# Side-chain swaps in a minibinder against Flavobacterium phosphoglycerate mutase

The surface that this binder covers on Flavobacterium phosphoglycerate mutase is made of a helix, a little strand and several loops. It mixes aromatic and aliphatic side chains with polar and charged ones. The binder, 63 residues long, meets it mainly through its first helix.

Target sequence: MKQIYLIFSLFLITSLYSQEATTTIYLIRHAEKADNSKDPELSAAGTTRAQKWAKYFKAKPIDYFFVTQYQITALTAWPIAEAQDKHLFETYDPTLPLMGLANKYRGKTLLITGHSNTIPAAINELLGSEVYTDIPETEFGNLYIITITGAKISHTRIKP

Starting binder sequence: MEKLTEKETALYFLAILRELMEEFPEVDAEQVREDIRGMNLDEVKKYAEEKRKEYERKKRRRQ

Folding the sequences together gives this model.
Amino acid sequence: MKQIYLIFSLFLITSLYSQEATTTIYLIRHAEKADNSKDPELSAAGTTRAQKWAKYFKAKPIDYFFVTQYQITALTAWPIAEAQDKHLFETYDPTLPLMGLANKYRGKTLLITGHSNTIPAAINELLGSEVYTDIPETEFGNLYIITITGAKISHTRIKP
Amino acid sequence: MEKLTEKETALYFLAILRELMEEFPEVDAEQVREDIRGMNLDEVKKYAEEKRKEYERKKRRRQ
């Protein structure tokens, strides 16, 4: 009898720990663009911002880097990834739910570098309500921090 | 400049996807990444042109 209760207790405890893996998603808009061409590079201000991001993330390990097909997202993330000896960028598809990405990378830390409209929209879809507005065209430096532990989702926006 | 750096390879990979995926959303991104590994600039440019022609031929056959 006592060993049966102990076995059930251990099973319940391990099941709870299995559900408590935390997935962290950092989301940022790409830094300032040099021009309005089809696939712009970073401006000088954008290059400075990308270096500032690298300093911010220096003590925050990132397992996977996601960028769009536009070079400016990769250029923004590049100093961050290089400082952490990471060289592979995954493609981010903003039409797919963030929960799908979170489930695929359960327990990992992700950085998504995307665009002023797709970043807030992806978060709002995850939350099931319109919490964040589109980022104004001239606004840079917002960091969105999402954590998912089991069914619990936390979210915040800071400007570090 | 013989071969592209890792950074240049990543940037040309994204440029190829951007040029193709707008018209051909079925493009296999992982195949493109694998195909251009170790290429120089001339090879990547030639690859991009040939890949576009390949998808254009596929599109015409479906019409």
């Amino acid at each position: 009898m006592k060993q049966i209760y102990l076995i059930f207790s251990l099973f319940l405890i391990t099941s709870l720990y299995s559900q408590e893996a935390t997935t962290t998603i950092y989301l940022i808009r790409h830094a300032e663009k040099a021009d309005n061409s089809k696939d712009p590079e970073l401006s000088a201000a954008g290059t400075t911002r990308a270096q500032k991001w690298a300093k911010y993330f220096k003590a925050k390990p990132i397992d996977y880097f996601f960028v769009t097909q536009y070079q400016i997202t990769a250029l923004t993330a590049w100093p961050i990834a290089e400082a952490q000896d990471k060289h592979l960028f995954e493609t981010y598809d903003p039409t797919l739910p963030l929960m799908g990405l979170a489930n695929k990378y359960r327990g990992k830390t992700l950085l998504i570098t995307g665009h002023s409209n797709t970043i807030p929209a992806a978060i709002n879809e995850l939350l099931g309500s319109e919490v964040y507005t589109d980022i104004p065209e001239t606004e840079f430096g917002n960091l969105y921090i999402i954590t998912i532990t089991g069914a619990k989702i936390s979210h915040t926006r800071i400007k570090p | 400049m013989e071969k592209l750096t890792e950074k240049e390879t990543a940037l040309y990979f994204l440029a190829i996807l951007r040029e193709l995926m707008e018209e051909f959303p079925e493009v296999d991104a992982e195949q493109v990444r694998e195909d251009i590994r170790g290429m120089n600039l001339d090879e990547v440019k030639k690859y991009a042109e040939e890949k576009r022609k390949e998808y254009e031929r596929k599109k015409r056959r479906r019409q």

Every structure here is computed, and every verdict rests on a prediction of the interface rather than on measured affinity.

At the outset, binder helix 1 runs from the target's His87 and Trp78, past Leu75 and Val67, to the loops bearing Gln69, Tyr70 and Asp39. Binder helix 2 reaches the target's Leu88 and Phe89. Each round alters the best design so far, called the parent, and is judged against it.

## Round 1: E6Y

The E6Y swap yields a poorer predicted binder and is dropped. Glu6, in binder helix 1, rests against the target's His87. Tyrosine could in principle stack with a histidine, but the variant has no reliable placement on the target, so contacts cannot explain the loss.

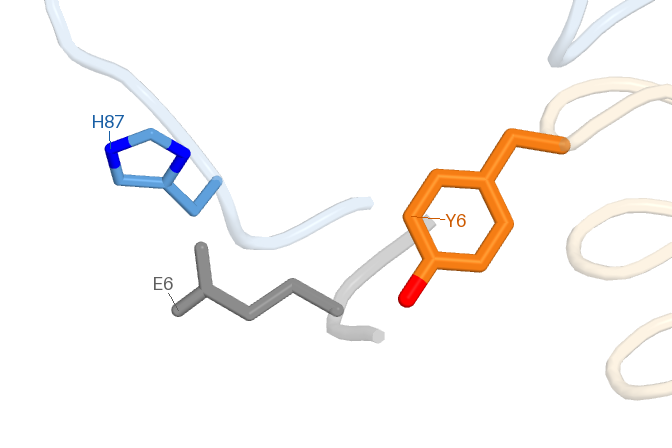
E6Y beside target His87, overlaid on the parent's pose, with the old side chain gray, the new one orange and target residues blue. Only one of the repeated predictions is pictured each time, with dashes for its possible hydrogen bonds; some don't hold up in repeat predictions, and the text doesn't count them.

## Round 2: E6R and K7V

With E6R and K7V together, the design is a poorer predicted binder, and the parent stands. Binder Glu6 and Lys7 originally lie against the target's His87 and Trp78, respectively; afterwards the pose is uncertain. One swap reverses a charge and the other introduces a short, branched side chain, and either could be responsible.

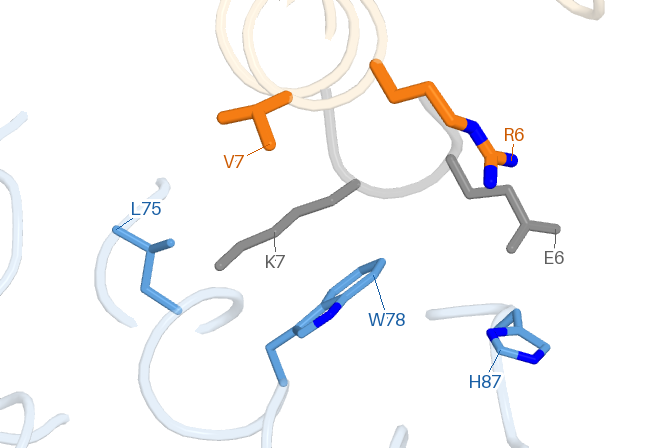
E6R and K7V overlaid on the parent's pose, with target Leu75, Trp78 and His87.

## Round 3: A10L

A10L makes a far better predicted binder, which becomes the parent. In binder helix 1, Ala10 reaches only the target's Trp78, whereas leucine also meets Ala74 and Phe89. The larger side chain probably fills a hydrophobic hollow between the target's helix and loop. The gain comes despite binder Arg33 losing touch with target Leu88.

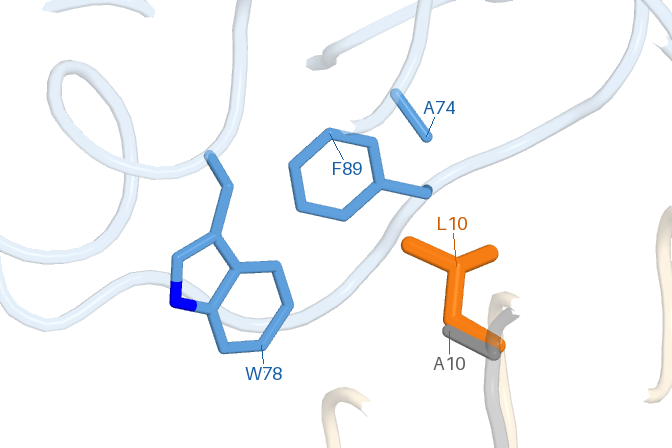
A10L with target Ala74, Trp78 and Phe89.

## Round 4: A29S

The A29S variant is about as good a predicted binder as the parent and is not retained. Ala29, in binder helix 2, only grazes the target's Thr91, and serine finds no lasting partner. This position seems too peripheral for an added hydroxyl to matter.

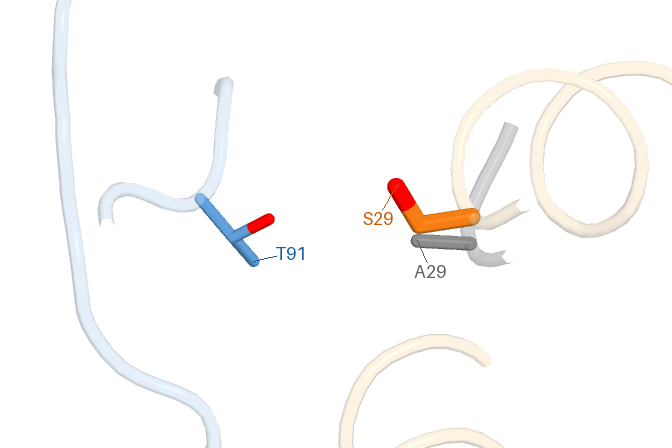
A29S near target Thr91.

## Round 5: L17Y

A better predicted binder results from L17Y, and the swap is carried forward. Leu17, in binder helix 1, just brushes the target's Gln69 and Thr91, while tyrosine settles against Gln69. A flat ring with a polar tip may suit this polar loop better than leucine does.

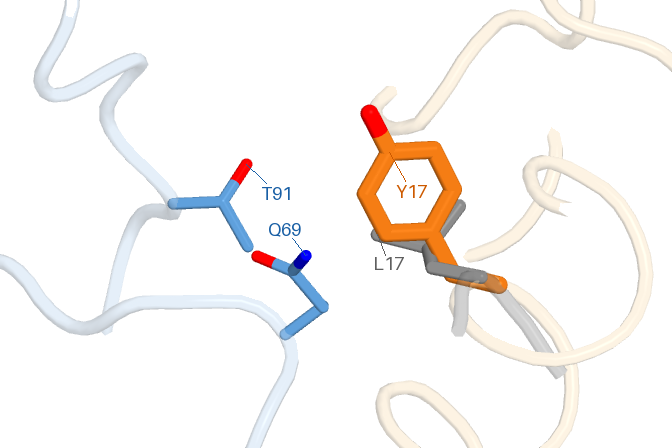
L17Y with target Gln69 and Thr91.

## Round 6: K7V and L14N

Combining K7V with L14N produces a far poorer predicted binder, so both are discarded. In the parent, binder Lys7 leans on the target's Trp78, and binder Leu14 nestles against the target's Val67 and Gln69. The variant cannot be placed with confidence. Asparagine is a plausible misfit beside a nonpolar valine, but the two swaps' effects cannot be separated.

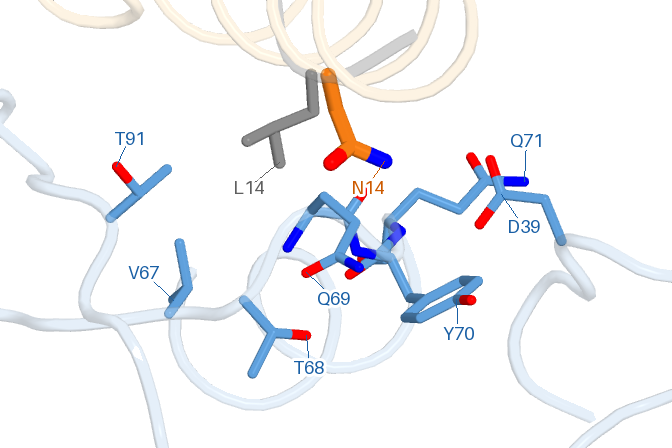
L14N overlaid on the parent's pose, with target residues including Val67, Gln69 and Thr91.

## Round 7: R18S

R18S leaves the design a poorer predicted binder, and arginine stays. From binder helix 1, Arg18 lies along the target's Asp39, Gln69 and Tyr70 and forms a salt bridge with Asp39. Serine keeps only the Gln69 contact, so the loss probably reflects missing reach and charge.

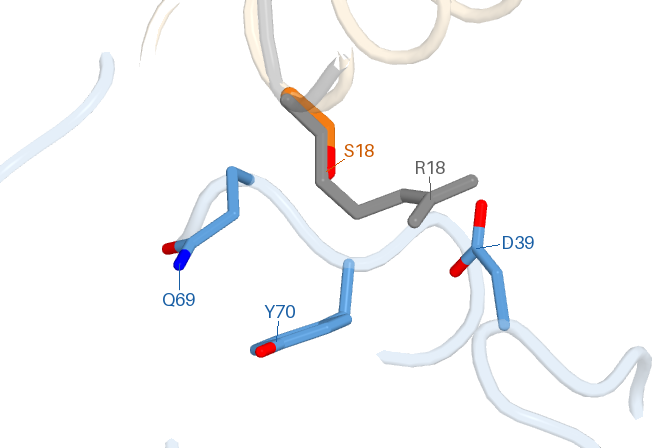
R18S with target Asp39, Gln69 and Tyr70.

## Round 8: R37Q

With R37Q the design is a better predicted binder and takes over as parent. The position lies in a binder loop, where neither arginine nor glutamine keeps any steady hold on the target. The swap removes a positive charge, but the contacts do not account for the gain.

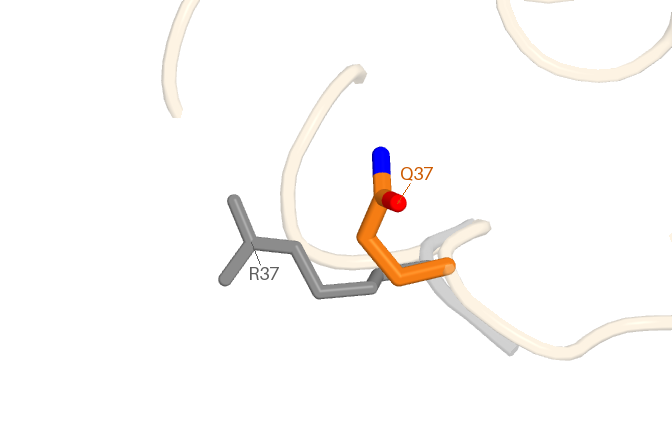
R37Q, with no target residue close enough to be drawn.

## Round 9: L14V

On its own, L14V gives a far poorer predicted binder and is set aside. Binder Leu14 sits against the target's Val67 and Gln69; with valine, no dependable pose emerges. Valine is also hydrophobic, but it is shorter and less favorable in a helix, which suggests that leucine's shape matters as well as its nonpolar character.

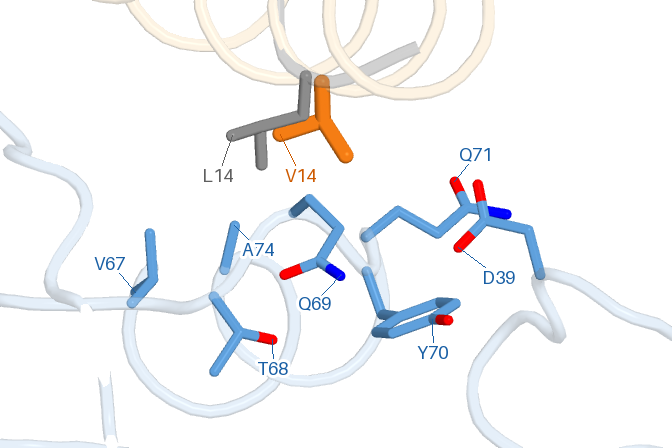
L14V overlaid on the parent's pose, with target residues including Val67, Gln69 and Ala74.

## Round 10: K7F and L11W

The pair K7F and L11W is a far poorer predicted binder, leaving the parent unchanged. Binder Lys7 and Leu11 normally cover Trp78 and Leu75 on the target's helix. With aromatic rings at both positions, the binder's placement becomes uncertain. Crowding is possible, though neither swap is tested alone.

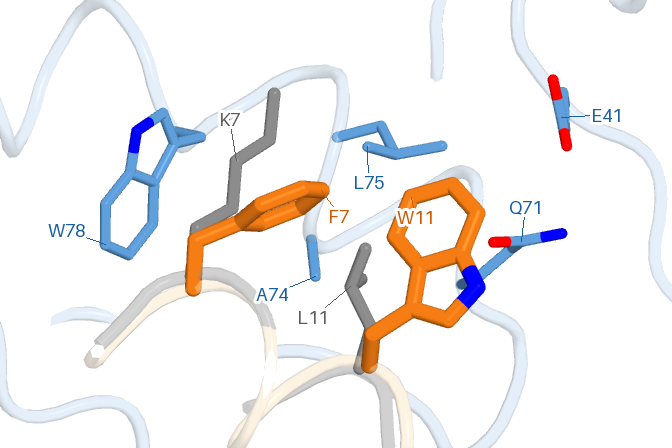
K7F and L11W overlaid on the parent's pose, with target residues including Gln71, Leu75 and Trp78.

## Round 11: Y17Q

Y17Q turns the parent into a far poorer predicted binder and is not kept. Binder Tyr17 now touches both Gln69 and Thr91 of the target; glutamine preserves these contacts and adds a hydrogen bond to Thr91.

Elsewhere, binder Leu11 gains contact with target Gln71, and binder Arg33 gains a hydrogen bond to the backbone of target Phe89. However, binder Phe13 and Met21 part from target Thr91 and Gln69, respectively. This disturbed packing may outweigh the new bonds.

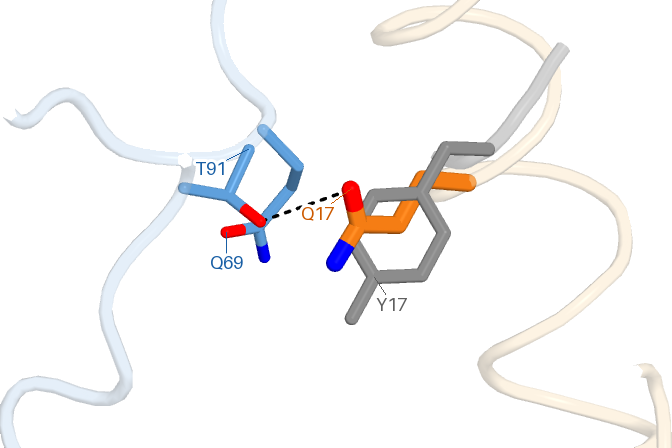
Y17Q with target Gln69 and Thr91.

## Round 12: L10A

Reverting with L10A gives a far poorer predicted binder, so leucine remains. Binder Ala10 holds on to the target's Trp78 but no longer reaches Ala74 or Phe89. This mirrors round 3 and supports the idea of a hollow that needs filling.

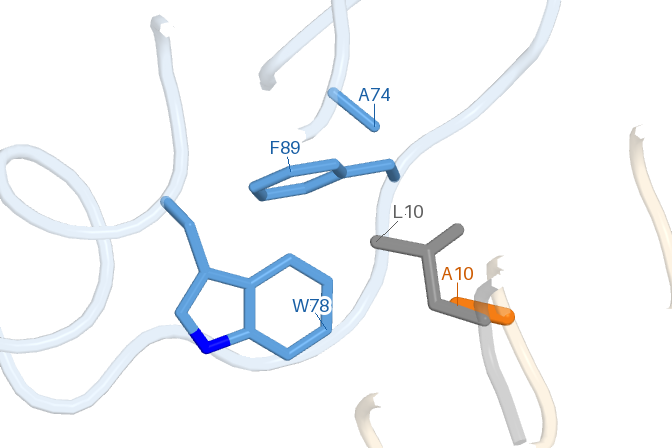
L10A with target Ala74, Trp78 and Phe89.

## Round 13: K7F and L10M

The design carrying K7F and L10M is a poorer predicted binder, and neither swap survives. Binder Phe7 adds the target's Leu75 to lysine's contact with Trp78. Binder Met10, like leucine, meets the target's Ala74, Trp78 and Phe89. Meanwhile binder Leu14 loses target Gln69, perhaps reflecting a small shift of the helix that could stem from either swap.

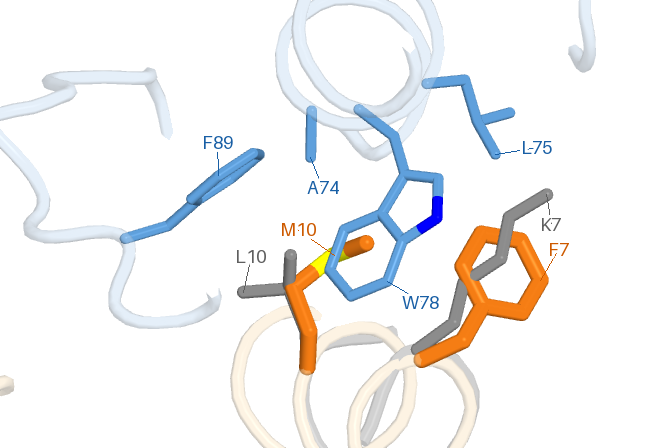
L10M and K7F with target Ala74, Leu75, Trp78 and Phe89.

## Round 14: K7H and L11W

K7H with L11W makes a far poorer predicted binder, and the parent is retained. Binder Lys7 and Leu11 face the target's Trp78 and Leu75, but their replacements leave no trustworthy pose. Tryptophan is common to this round and round 10, so its bulk is a suspect, although Lys7 is lost both times too.

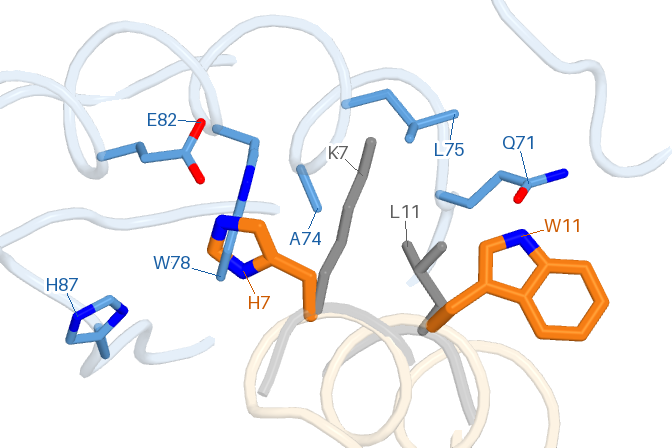
L11W and K7H overlaid on the parent's pose, with target residues including Leu75, Trp78 and His87.

## Round 15: Y17S

Y17S is neither a clearly better nor a clearly poorer predicted binder, so tyrosine stays. Binder Ser17 trades the ring's packing against target Gln69 and Thr91 for a hydrogen bond to Gln69. Binder Leu11 also reaches target Gln71, and binder Glu22 forms a salt bridge with target Lys38, though binder Arg18 comes near that same positive charge.

These changes may roughly cancel. A ring is evidently not essential, and given glutamine's result, polarity alone does not explain this position.

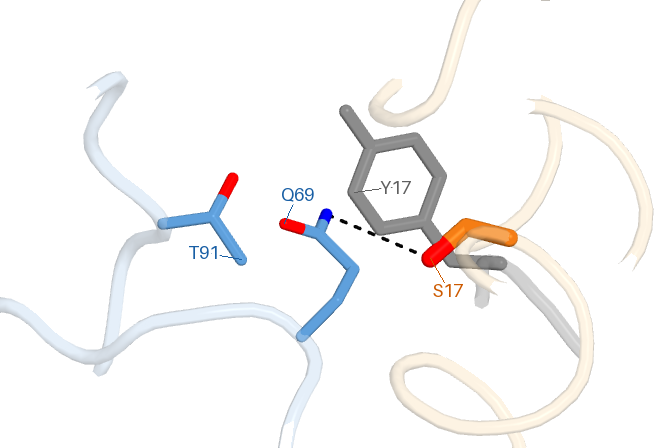
Y17S with target Gln69 and Thr91.

## Round 16: R33V

A far poorer predicted binder follows from R33V, which is dropped. In the current parent, Arg33 extends from binder helix 2 to the target's Leu88. With valine, the complex has no well-defined arrangement. Arginine's long side chain may provide a second foothold that valine cannot reach.

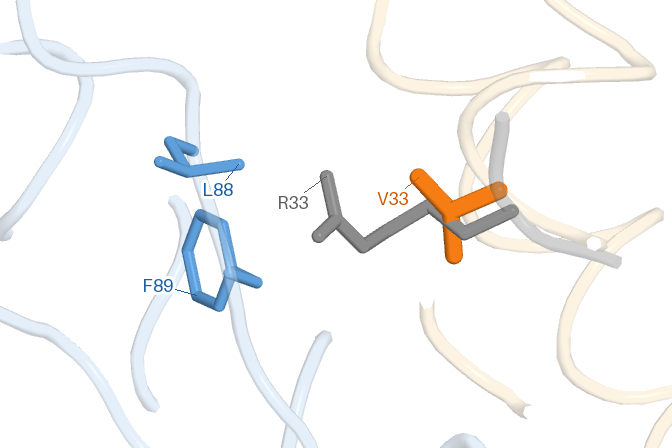
R33V overlaid on the parent's pose, with target Leu88 and Phe89.

## Round 17: E6P and E49K

Together, E6P and E49K give a better predicted binder, and both are kept. Binder Pro6 still rests against the target's His87, though without glutamate's hydrogen bond, and proline is often tolerated near the start of a helix. Position 49, in binder helix 3, makes no stable target contact before or after. Binder Glu22 gains a salt bridge to target Lys38, but that also appeared in round 15 without net benefit. Neither swap can be credited alone.

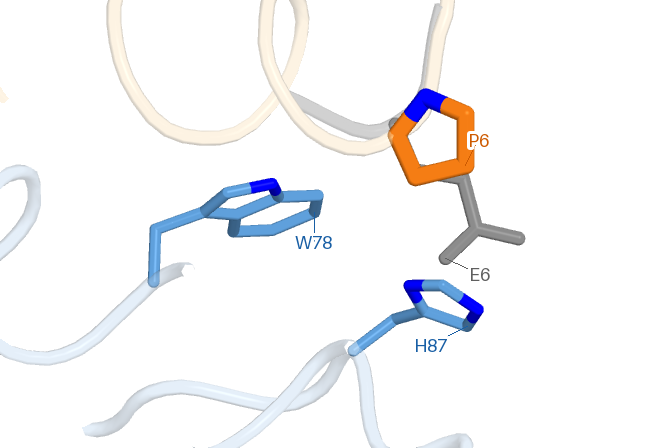
E6P with target Trp78 and His87.

## The resulting design

The best design overall carries E6P, A10L, L17Y, R37Q and E49K. It is a far better predicted binder than the starting design, and its interface is modelled with confidence.

Final binder sequence: MEKLTPKETLLYFLAIYRELMEEFPEVDAEQVREDIQGMNLDEVKKYAKEKRKEYERKKRRRQ

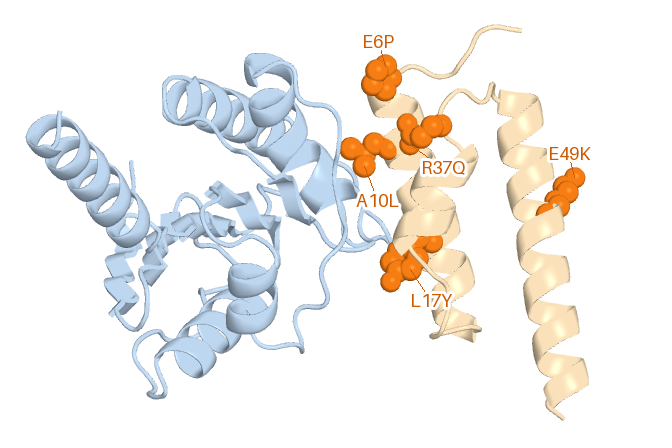
The whole final complex, with the target pale blue, the binder pale orange and side chains that differ from the start as orange spheres.

## What this target wants from a binder

The predictions favor a helix anchored by leucines: binder Leu10 among the target's Ala74, Trp78 and Phe89, and binder Leu14 against the target's Val67 and Gln69. They also favor long, positive side chains at binder position 18, pairing with target Asp39, and position 33, reaching target Leu88. Shortening any of these, as tested singly, lowers predicted binding.

Beside target Gln69 and Thr91, binder position 17 does best with tyrosine or serine, less well with leucine and badly with glutamine. Binder Lys7 and Leu11 are best left over target Trp78 and Leu75, since every variant changing them fares worse, although always with two swaps at once. Next to target His87, the models accept glutamate or proline at binder position 6 and disfavor tyrosine. They give no reason to pursue extra bulk or hydrogen bonds at the expense of existing packing.